# Shaping a minibinder against a phage head completion protein

The binder covers a mixed surface on a phage head completion protein from Stenotrophomonas. A short helix and neighbouring strands offer hydrophobic side chains, with loops and charged residues around them. The binder has 67 residues and meets this surface with two helices and its chain ends.

Target sequence: MRAGKLRWRLLLQRPEKTRDEYGEESLTFVNVGEVMCGDEPLSLRGTAAVLGVESGSITAPVLRWLTIRHRGDIAEEWQVVRQTGDRAGVPMTVIAVRDGERPDQMNLIARYRRV

Starting binder: HIVSDDELDDIIAEELQRLFPIERAWRKEVAAARAAGASEGEVRAIRQRFSKDLDKLDAILRILSQQ

Predicted structure:
């Protein structure tokens, strides 16, 4: 059986908060590993219509619907980075995590920074 | 009122962040009910309690499949 649409290499980066001696937090990202992922654009116009939100002309969709094999550690605020393709090396922030109906897969909603 | 791209991204993200835990809760209830021997009618009744939010999520997922 084929692996389906999991054909992109995705680097996973965990945020790490450290606290200095004055109690101030800082944020860094630590490489965790690479996984295969599916990557589909999220239609902002169609989704806005379902939500009853009026939007103007959408210039650069930045939300991605990612599919990976299930793991228990990935969470919101992680960064993920595709290793190949048009935006290789450009980090995305995980904004939502979905446990799928299949126990072996899960979805992430990830967002590029707007430029 | 027309929202900006950034506002739209935030609205979508917040709604999905709300809907995904609801979907998870529904699936957990179904799994527990089936383990206890629930009928298909009982499983459908469980879904009906979540139907407002699950129908919205299904509409969003259907849009993704059309891309």
């Amino acid at each position: 059986m084929r692996a389906g649409k999991l054909r992109w290499r995705l680097l996973l980066q965990r945020p790490e908060k450290t606290r200095d001696e004055y109690g101030e937090e800082s944020l860094t990202f630590v490489n965790v590993g690479e996984v295969m992922c599916g990557d589909e654009p999220l239609s902002l116009r169609g989704t806005a219509a379902v939500l009853g939100v009026e939007s103007g002309s959408i210039t650069a969709p930045v939300l991605r619907w990612l599919t990976i094999r299930h793991r228990g550690d990935i969470a919101e605020e992680w960064q993920v980075v595709r290793q190949t393709g048009d935006r290789a090396g450009v980090p995305m922030t995980v904004i939502a995590v979905r446990d799928g109906e299949r126990p072996d897969q899960m979805n992430l909603i990830a967002r590029y920074r707007r430029v | 009122h027309i929202v900006s791209d950034d506002e739209l991204d935030d609205i979508i993200a917040e709604e999905l962040q709300r809907l995904f835990p609801i979907e998870r809760a529904w699936r957990k209830e179904v799994a527990a009910a089936r383990a206890a021997g629930a009928s298909e009618g009982e499983v459908r009744a469980i879904r009906q309690r979540f139907s407002k939010d699950l129908d919205k999520l299904d509409a969003i997922l259907r849009i993704l499949s059309q891309q």

Every structure and outcome here is computed, and no binding has been measured. Each round makes one or two swaps in the reference, which is the best binder so far. Target residues are labelled as such, and all others belong to the binder.

## Round 1: E15→K and Q67→I

Do E15→K and Q67→I damage binding to the target?

Prediction: They do; binding suffers, and the starting binder remains the reference.

In the first helix, K15 lies against target L51 as E15 does, but with the opposite charge. At the C-terminus, I67 settles onto target P41, L42 and S43, which Q67 only grazes. Meanwhile, I11 loses target V53. The charge reversal may outweigh the new packing, but the two effects cannot be separated.

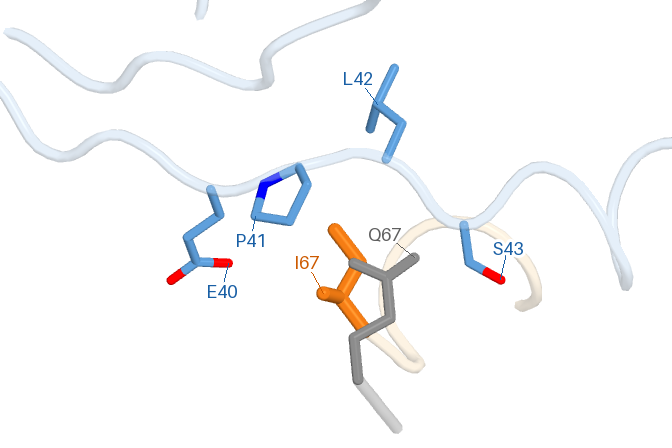
Q67→I beside target E40, P41, L42 and S43, with the old side chain gray, the new one orange and the target's residues blue. Only one of the repeated predictions is pictured each time, with dashes for its possible hydrogen bonds; the text goes by what most predictions agree on, which may be fewer bonds.

## Round 2: D5→E

Is this binder improved by D5→E?

Prediction: It appears so, and E5 enters the reference.

Early in the first helix, D5 rests against target I58 and R114 and hydrogen-bonds to target T59. E5 keeps these contacts, adding a hydrogen bond to the backbone of target A60 and a salt bridge with target R114. V3 also gains a backbone hydrogen bond with target G56. Glutamate's extra methylene probably brings the same charge within reach of more partners.

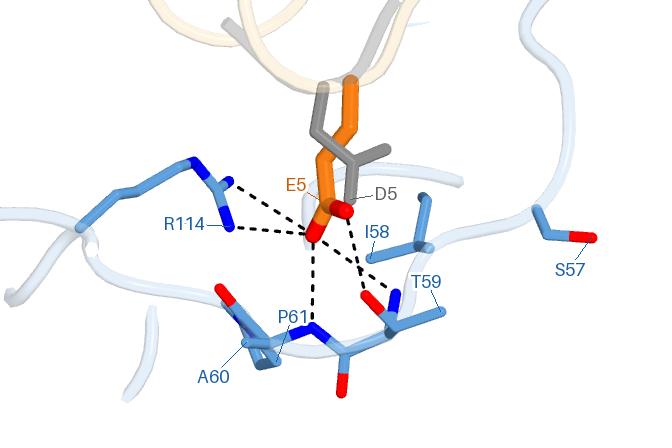
D5→E with target residues S57 to P61 and R114.

## Round 3: E15→N and I60→Y

Do E15→N and I60→Y help or hurt?

Prediction: They hurt, so neither is kept.

N15 gives up both the negative charge and the contact with target L51. In the second helix, the bulkier Y60 keeps target T47 but trades target V50 for L51. Other contacts shift too, and E5 loses its bond to target A60. Either swap could be responsible.

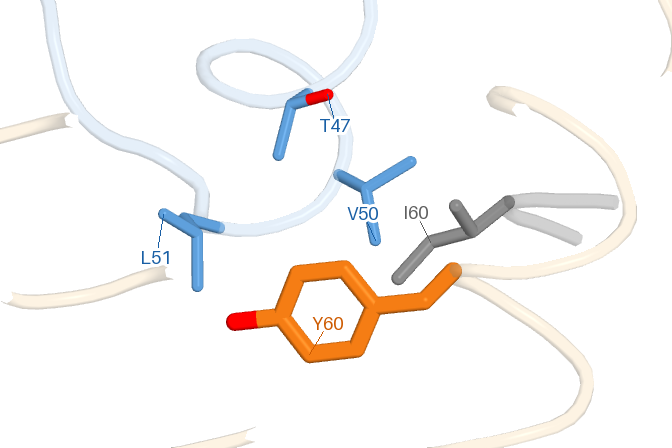
I60→Y beside target T47, V50 and L51.

## Round 4: D9→V and I11→R

Is binding tighter or looser after D9→V and I11→R?

Prediction: Tighter. Both swaps join the reference.

D9 forms a salt bridge with target R114, whereas V9 nestles against target L44 and R111. R11 touches target V53, as I11 does. The nearby acids of the first helix change partners: D6 pairs with target R111 and D10 with target R114, while E5 lets go of target R114 and A60 and meets target L44. Covering that leucine with nonpolar atoms is a plausible gain, though neither swap is tested alone.

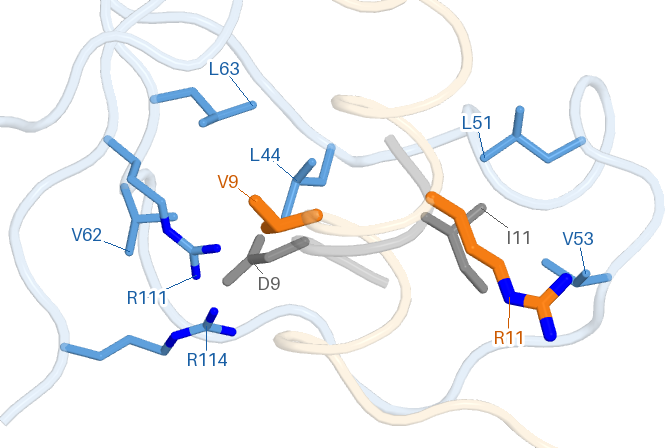
D9→V and I11→R among target L44, L51, V53, R111 and R114.

## Round 5: Q66→E

Up, down or flat: how does Q66→E affect binding?

Prediction: Flat. The reference keeps Q66.

Both side chains sit in the C-terminal tail and only brush target S43, so the added charge seems to have little to attract or repel.

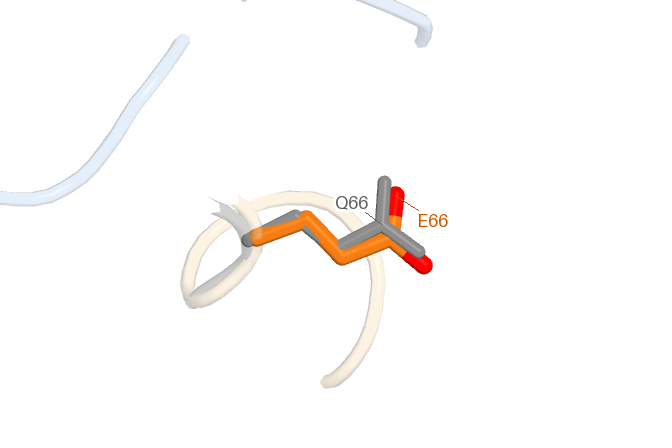
Q66→E, with no target residue near enough to draw.

## Round 6: H1→K and L64→M

Do H1→K and L64→M weaken binding?

Prediction: They don't; binding is stable, and the reference stands.

The first residue hardly reaches target E54 in either form. Late in the second helix, M64 reproduces leucine's packing against target L42 and T47 and its backbone hydrogen bond with target S43. Methionine seems a fair hydrophobic substitute, even though I63 slips off target V50.

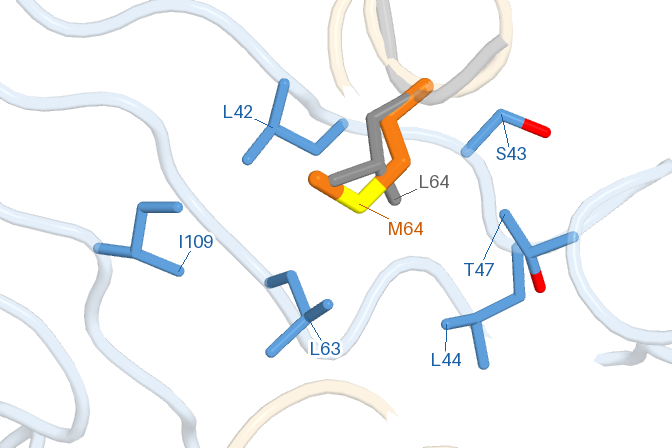
L64→M among target L42, S43, L44, T47, L63 and I109.

## Round 7: E15→D

Does E15→D make this a better binder?

Prediction: It appears not; little changes, and E15 stays.

The shorter D15 nearly loses touch with target L51. E5 regains its salt bridge with target R114 as D10 loses its own, and E5 also leaves target I58 and T59. Close packing at position 15 thus looks dispensable. Its negative charge may matter more, since both variants lacking it fare worse, but each of those carries a second swap.

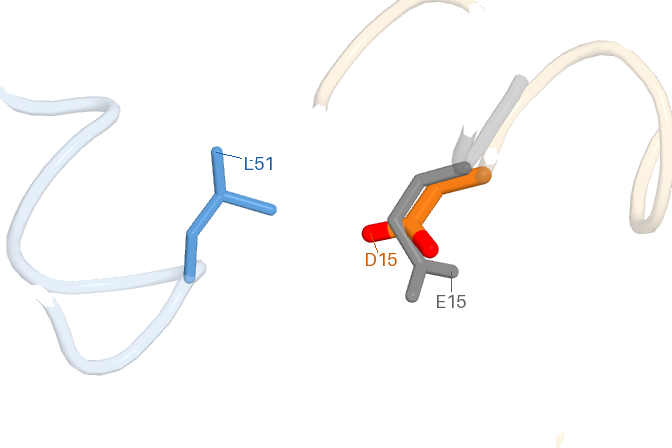
E15→D next to target L51.

## Round 8: L16→F and R27→M

Do L16→F and R27→M help or hurt?

Prediction: They hurt badly, and both are dropped.

In the first helix, F16 meets target I109 just as L16 does. M27 keeps the contact with target E101, adds target G100 and removes a positive charge from beside target R98. These contacts do not explain so large a loss. An aromatic ring may fit poorly at 16, or arginine may suit the acidic loop facing 27, but both ideas are conjecture.

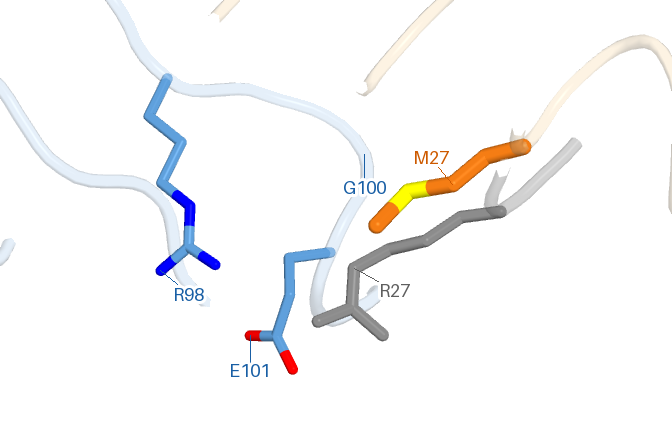
R27→M near target R98, G100 and E101.

## Round 9: E23→A

Tighter or looser binding after E23→A?

Prediction: Looser. The reference keeps E23.

From the first helix, E23 forms a salt bridge with target R98. Alanine is short and uncharged, and makes no lasting contact with the target. With nothing else changed, the missing charge pair is the likely cause.

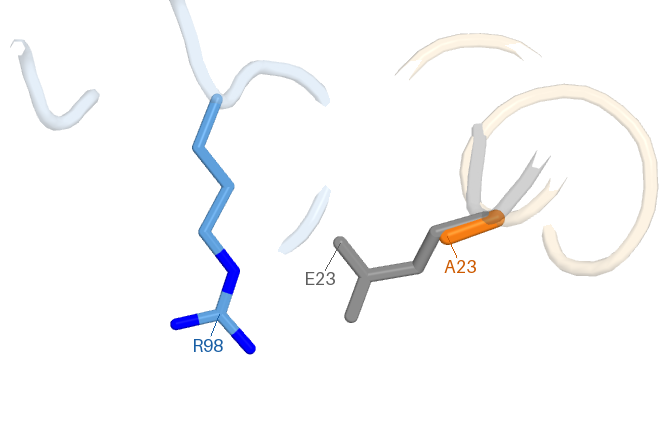
E23→A opposite target R98.

## Round 10: Q17→I

Does binding go up, go down or stay flat with Q17→I?

Prediction: Down, so Q17 stays.

Both side chains lean on target E76 from the first helix, but only glutamine's amide can hydrogen-bond to the backbone of target I95. Isoleucine probably leaves that polar group on the strand without a partner. Two other links also disappear: V3 to target G56 and D10 to target R114.

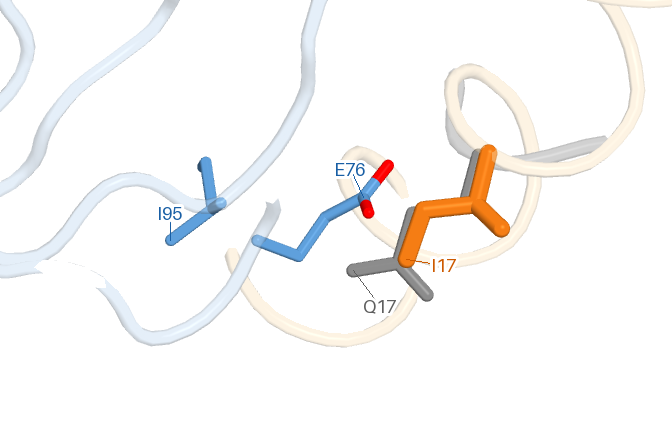
Q17→I with target E76 and I95.

## Round 11: E5→T and L64→E

Do E5→T and L64→E damage binding?

Prediction: They do; binding suffers, and the reference is unchanged.

T5 only skims target L44 and I58, where E5 sits snugly, and lacks its hydrogen bond to target T59. E64 stays against target L42, reaches target W65 and hydrogen-bonds to target S43 and T47, while I63 loses target T47 and V50. The cost could come from the shorter reach at 5, from placing a charge among hydrophobic groups at 64, or from both.

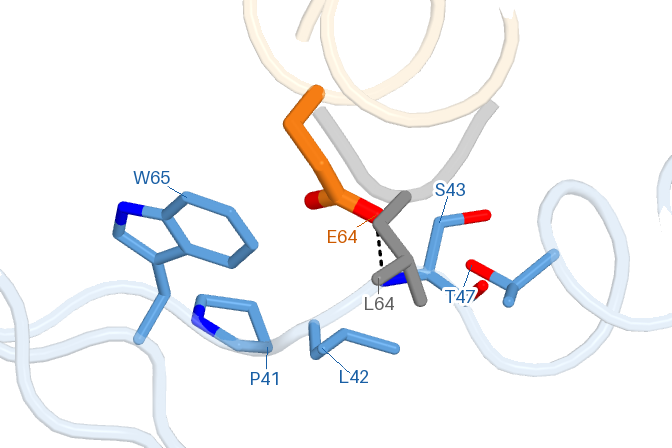
L64→E near target P41, L42, S43, T47 and W65, with the old binder laid onto the new pose.

## Round 12: I12→L and I63→A

Is the binder improved by I12→L and I63→A?

Prediction: It appears so, and both are carried forward.

In the first helix, position 12 moves from target T47 to the more hydrophobic target L51. In the second, A63 keeps target G46 and T47 but no longer reaches target V50. Elsewhere, L8 gains target L44 and the Q66 backbone bonds to target S43, while D10 loses target R114 and I60 loses target V50. The reshaped pair may seat the binder better around the target's short helix, though neither swap can be credited alone.

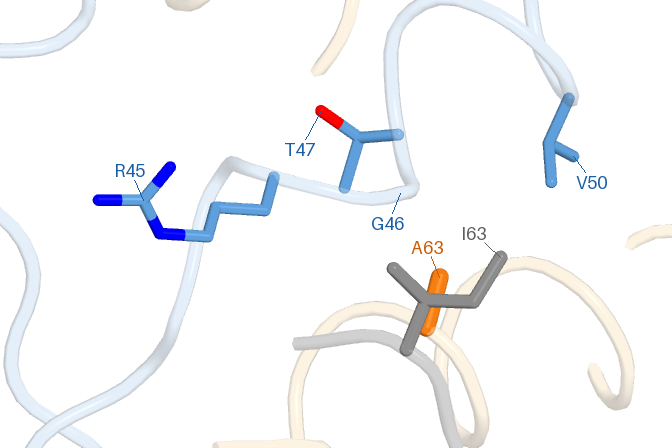
I63→A beside target R45, G46, T47 and V50.

## Round 13: I2→E and D10→R

Do I2→E and D10→R help or hurt?

Prediction: Neither. The reference stands.

In the N-terminal loop, E2 keeps isoleucine's contacts with target E54 and S55 and adds target G56. R10 forfeits the salt bridge from D10 to target R111 and finds no steady replacement. That bridge may be expendable because D6 pairs with the same arginine, or the swaps may offset each other.

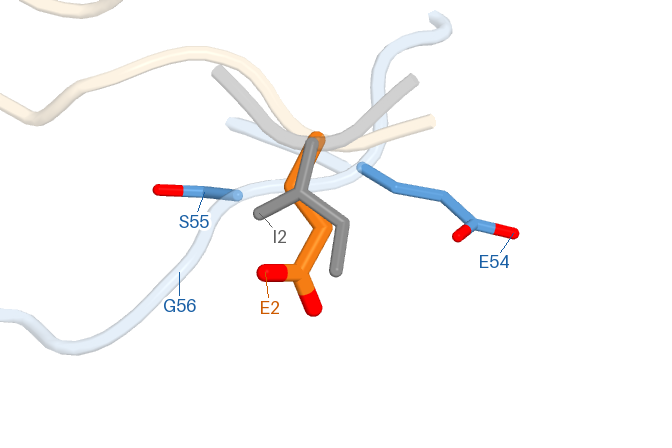
I2→E along target E54, S55 and G56.

## Round 14: I2→Q and A63→Q

Is binding tighter or looser after I2→Q and A63→Q?

Prediction: Neither, really, and the swaps are set aside.

Q2 still lies along target E54 and S55, and Q63 meets target G46 and T47 as alanine does. The bond from Q66 to target S43 goes, while D6 gains target R114 and I60 recovers target V50. Position 63 apparently need not be tiny.

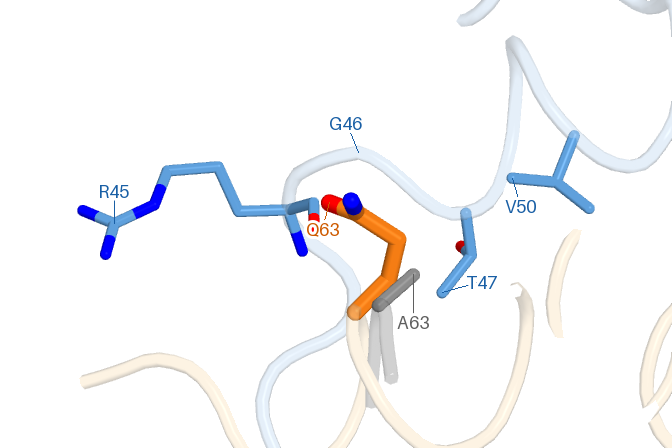
A63→Q beside target R45, G46, T47 and V50.

## Round 15: I2→P and R11→Q

Up, down or flat: what do I2→P and R11→Q do to binding?

Prediction: Flat. Neither swap is adopted.

Even proline preserves the contacts with target E54 and S55, which suggests that they depend little on the side chain. Q11 only grazes target V53, where R11 rests fully, and V3 loses that valine as well. New contacts from D6 to target R114 and from I60 to target V50 may compensate.

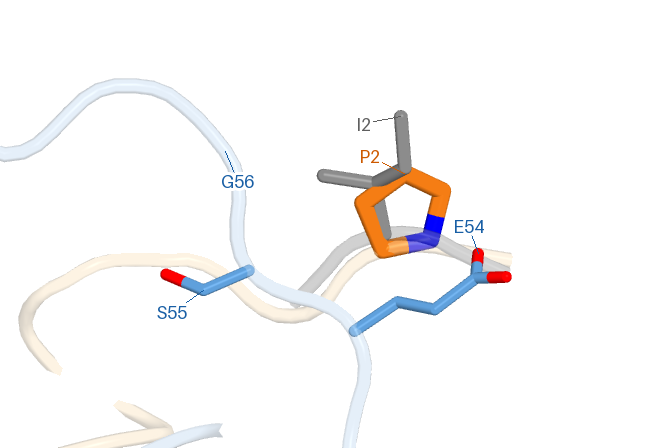
I2→P along target E54, S55 and G56.

## Round 16: R11→A and K56→M

Do R11→A and K56→M harm binding?

Prediction: They don't; binding holds steady, and the reference remains.

A11 loses target V53 and scarcely reaches target L51. In the second helix, position 56 is only in glancing contact with target V50, as either lysine or methionine. Neither positive charge seems essential.

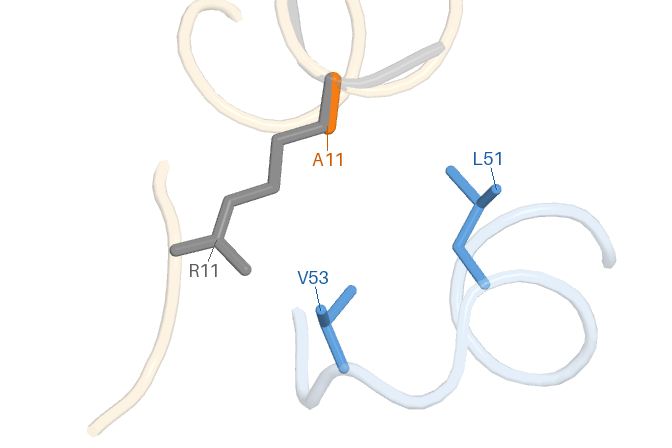
R11→A near target L51 and V53.

## The best design

The reference from round 12 is the best overall. It carries D5→E, D9→V, I11→R, I12→L and I63→A, and is predicted to be far better than the start, with a confidently modelled interface.

Final binder: HIVSEDELVDRLAEELQRLFPIERAWRKEVAAARAAGASEGEVRAIRQRFSKDLDKLDAILRALSQQ

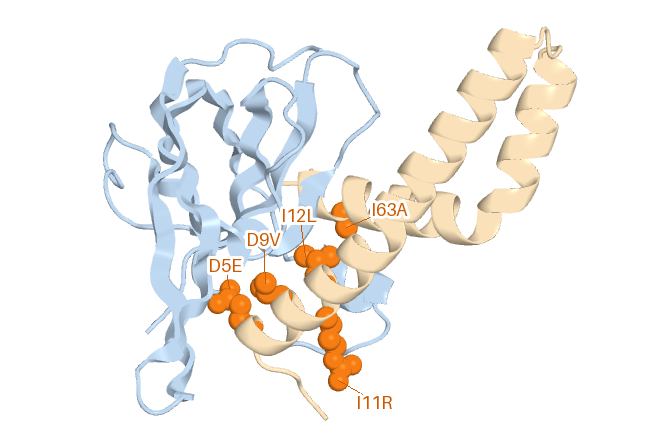
The final complex, with the target pale blue, the binder pale orange and the side chains that differ from the start as orange spheres.

## What this target wants from a binder

The predictions favor well-placed polar groups along the first helix, where single swaps give the clearest evidence. Position 23 prefers glutamate, opposite target R98, and position 17 prefers glutamine, which bonds to the backbone of target I95. At 5, glutamate beats aspartate, although in the final model it rests on target L44 and I58 without its earlier polar bonds.

The favored designs also cover the target's hydrophobic patches. L8 and V9 meet target L44, L12 meets target L51, and leucine or methionine at 64 meets target L42. Alanine or glutamine fits at 63. F20 lies across the target's strands, R24 pairs with target D99, L61 touches target W65 and the V3 backbone bonds to target E54 and G56, but these four positions, like L8, are never varied. Positions 1, 2, 10, 11, 56 and 66 appear tolerant of the swaps tried.

The predictions argue against nonpolar replacements at 17 and 23, and most strongly against combining F16 with M27. On the weaker evidence of paired swaps, they also discourage removing the acid at 15, or placing threonine at 5, tyrosine at 60, an acid at 64 or isoleucine at 67.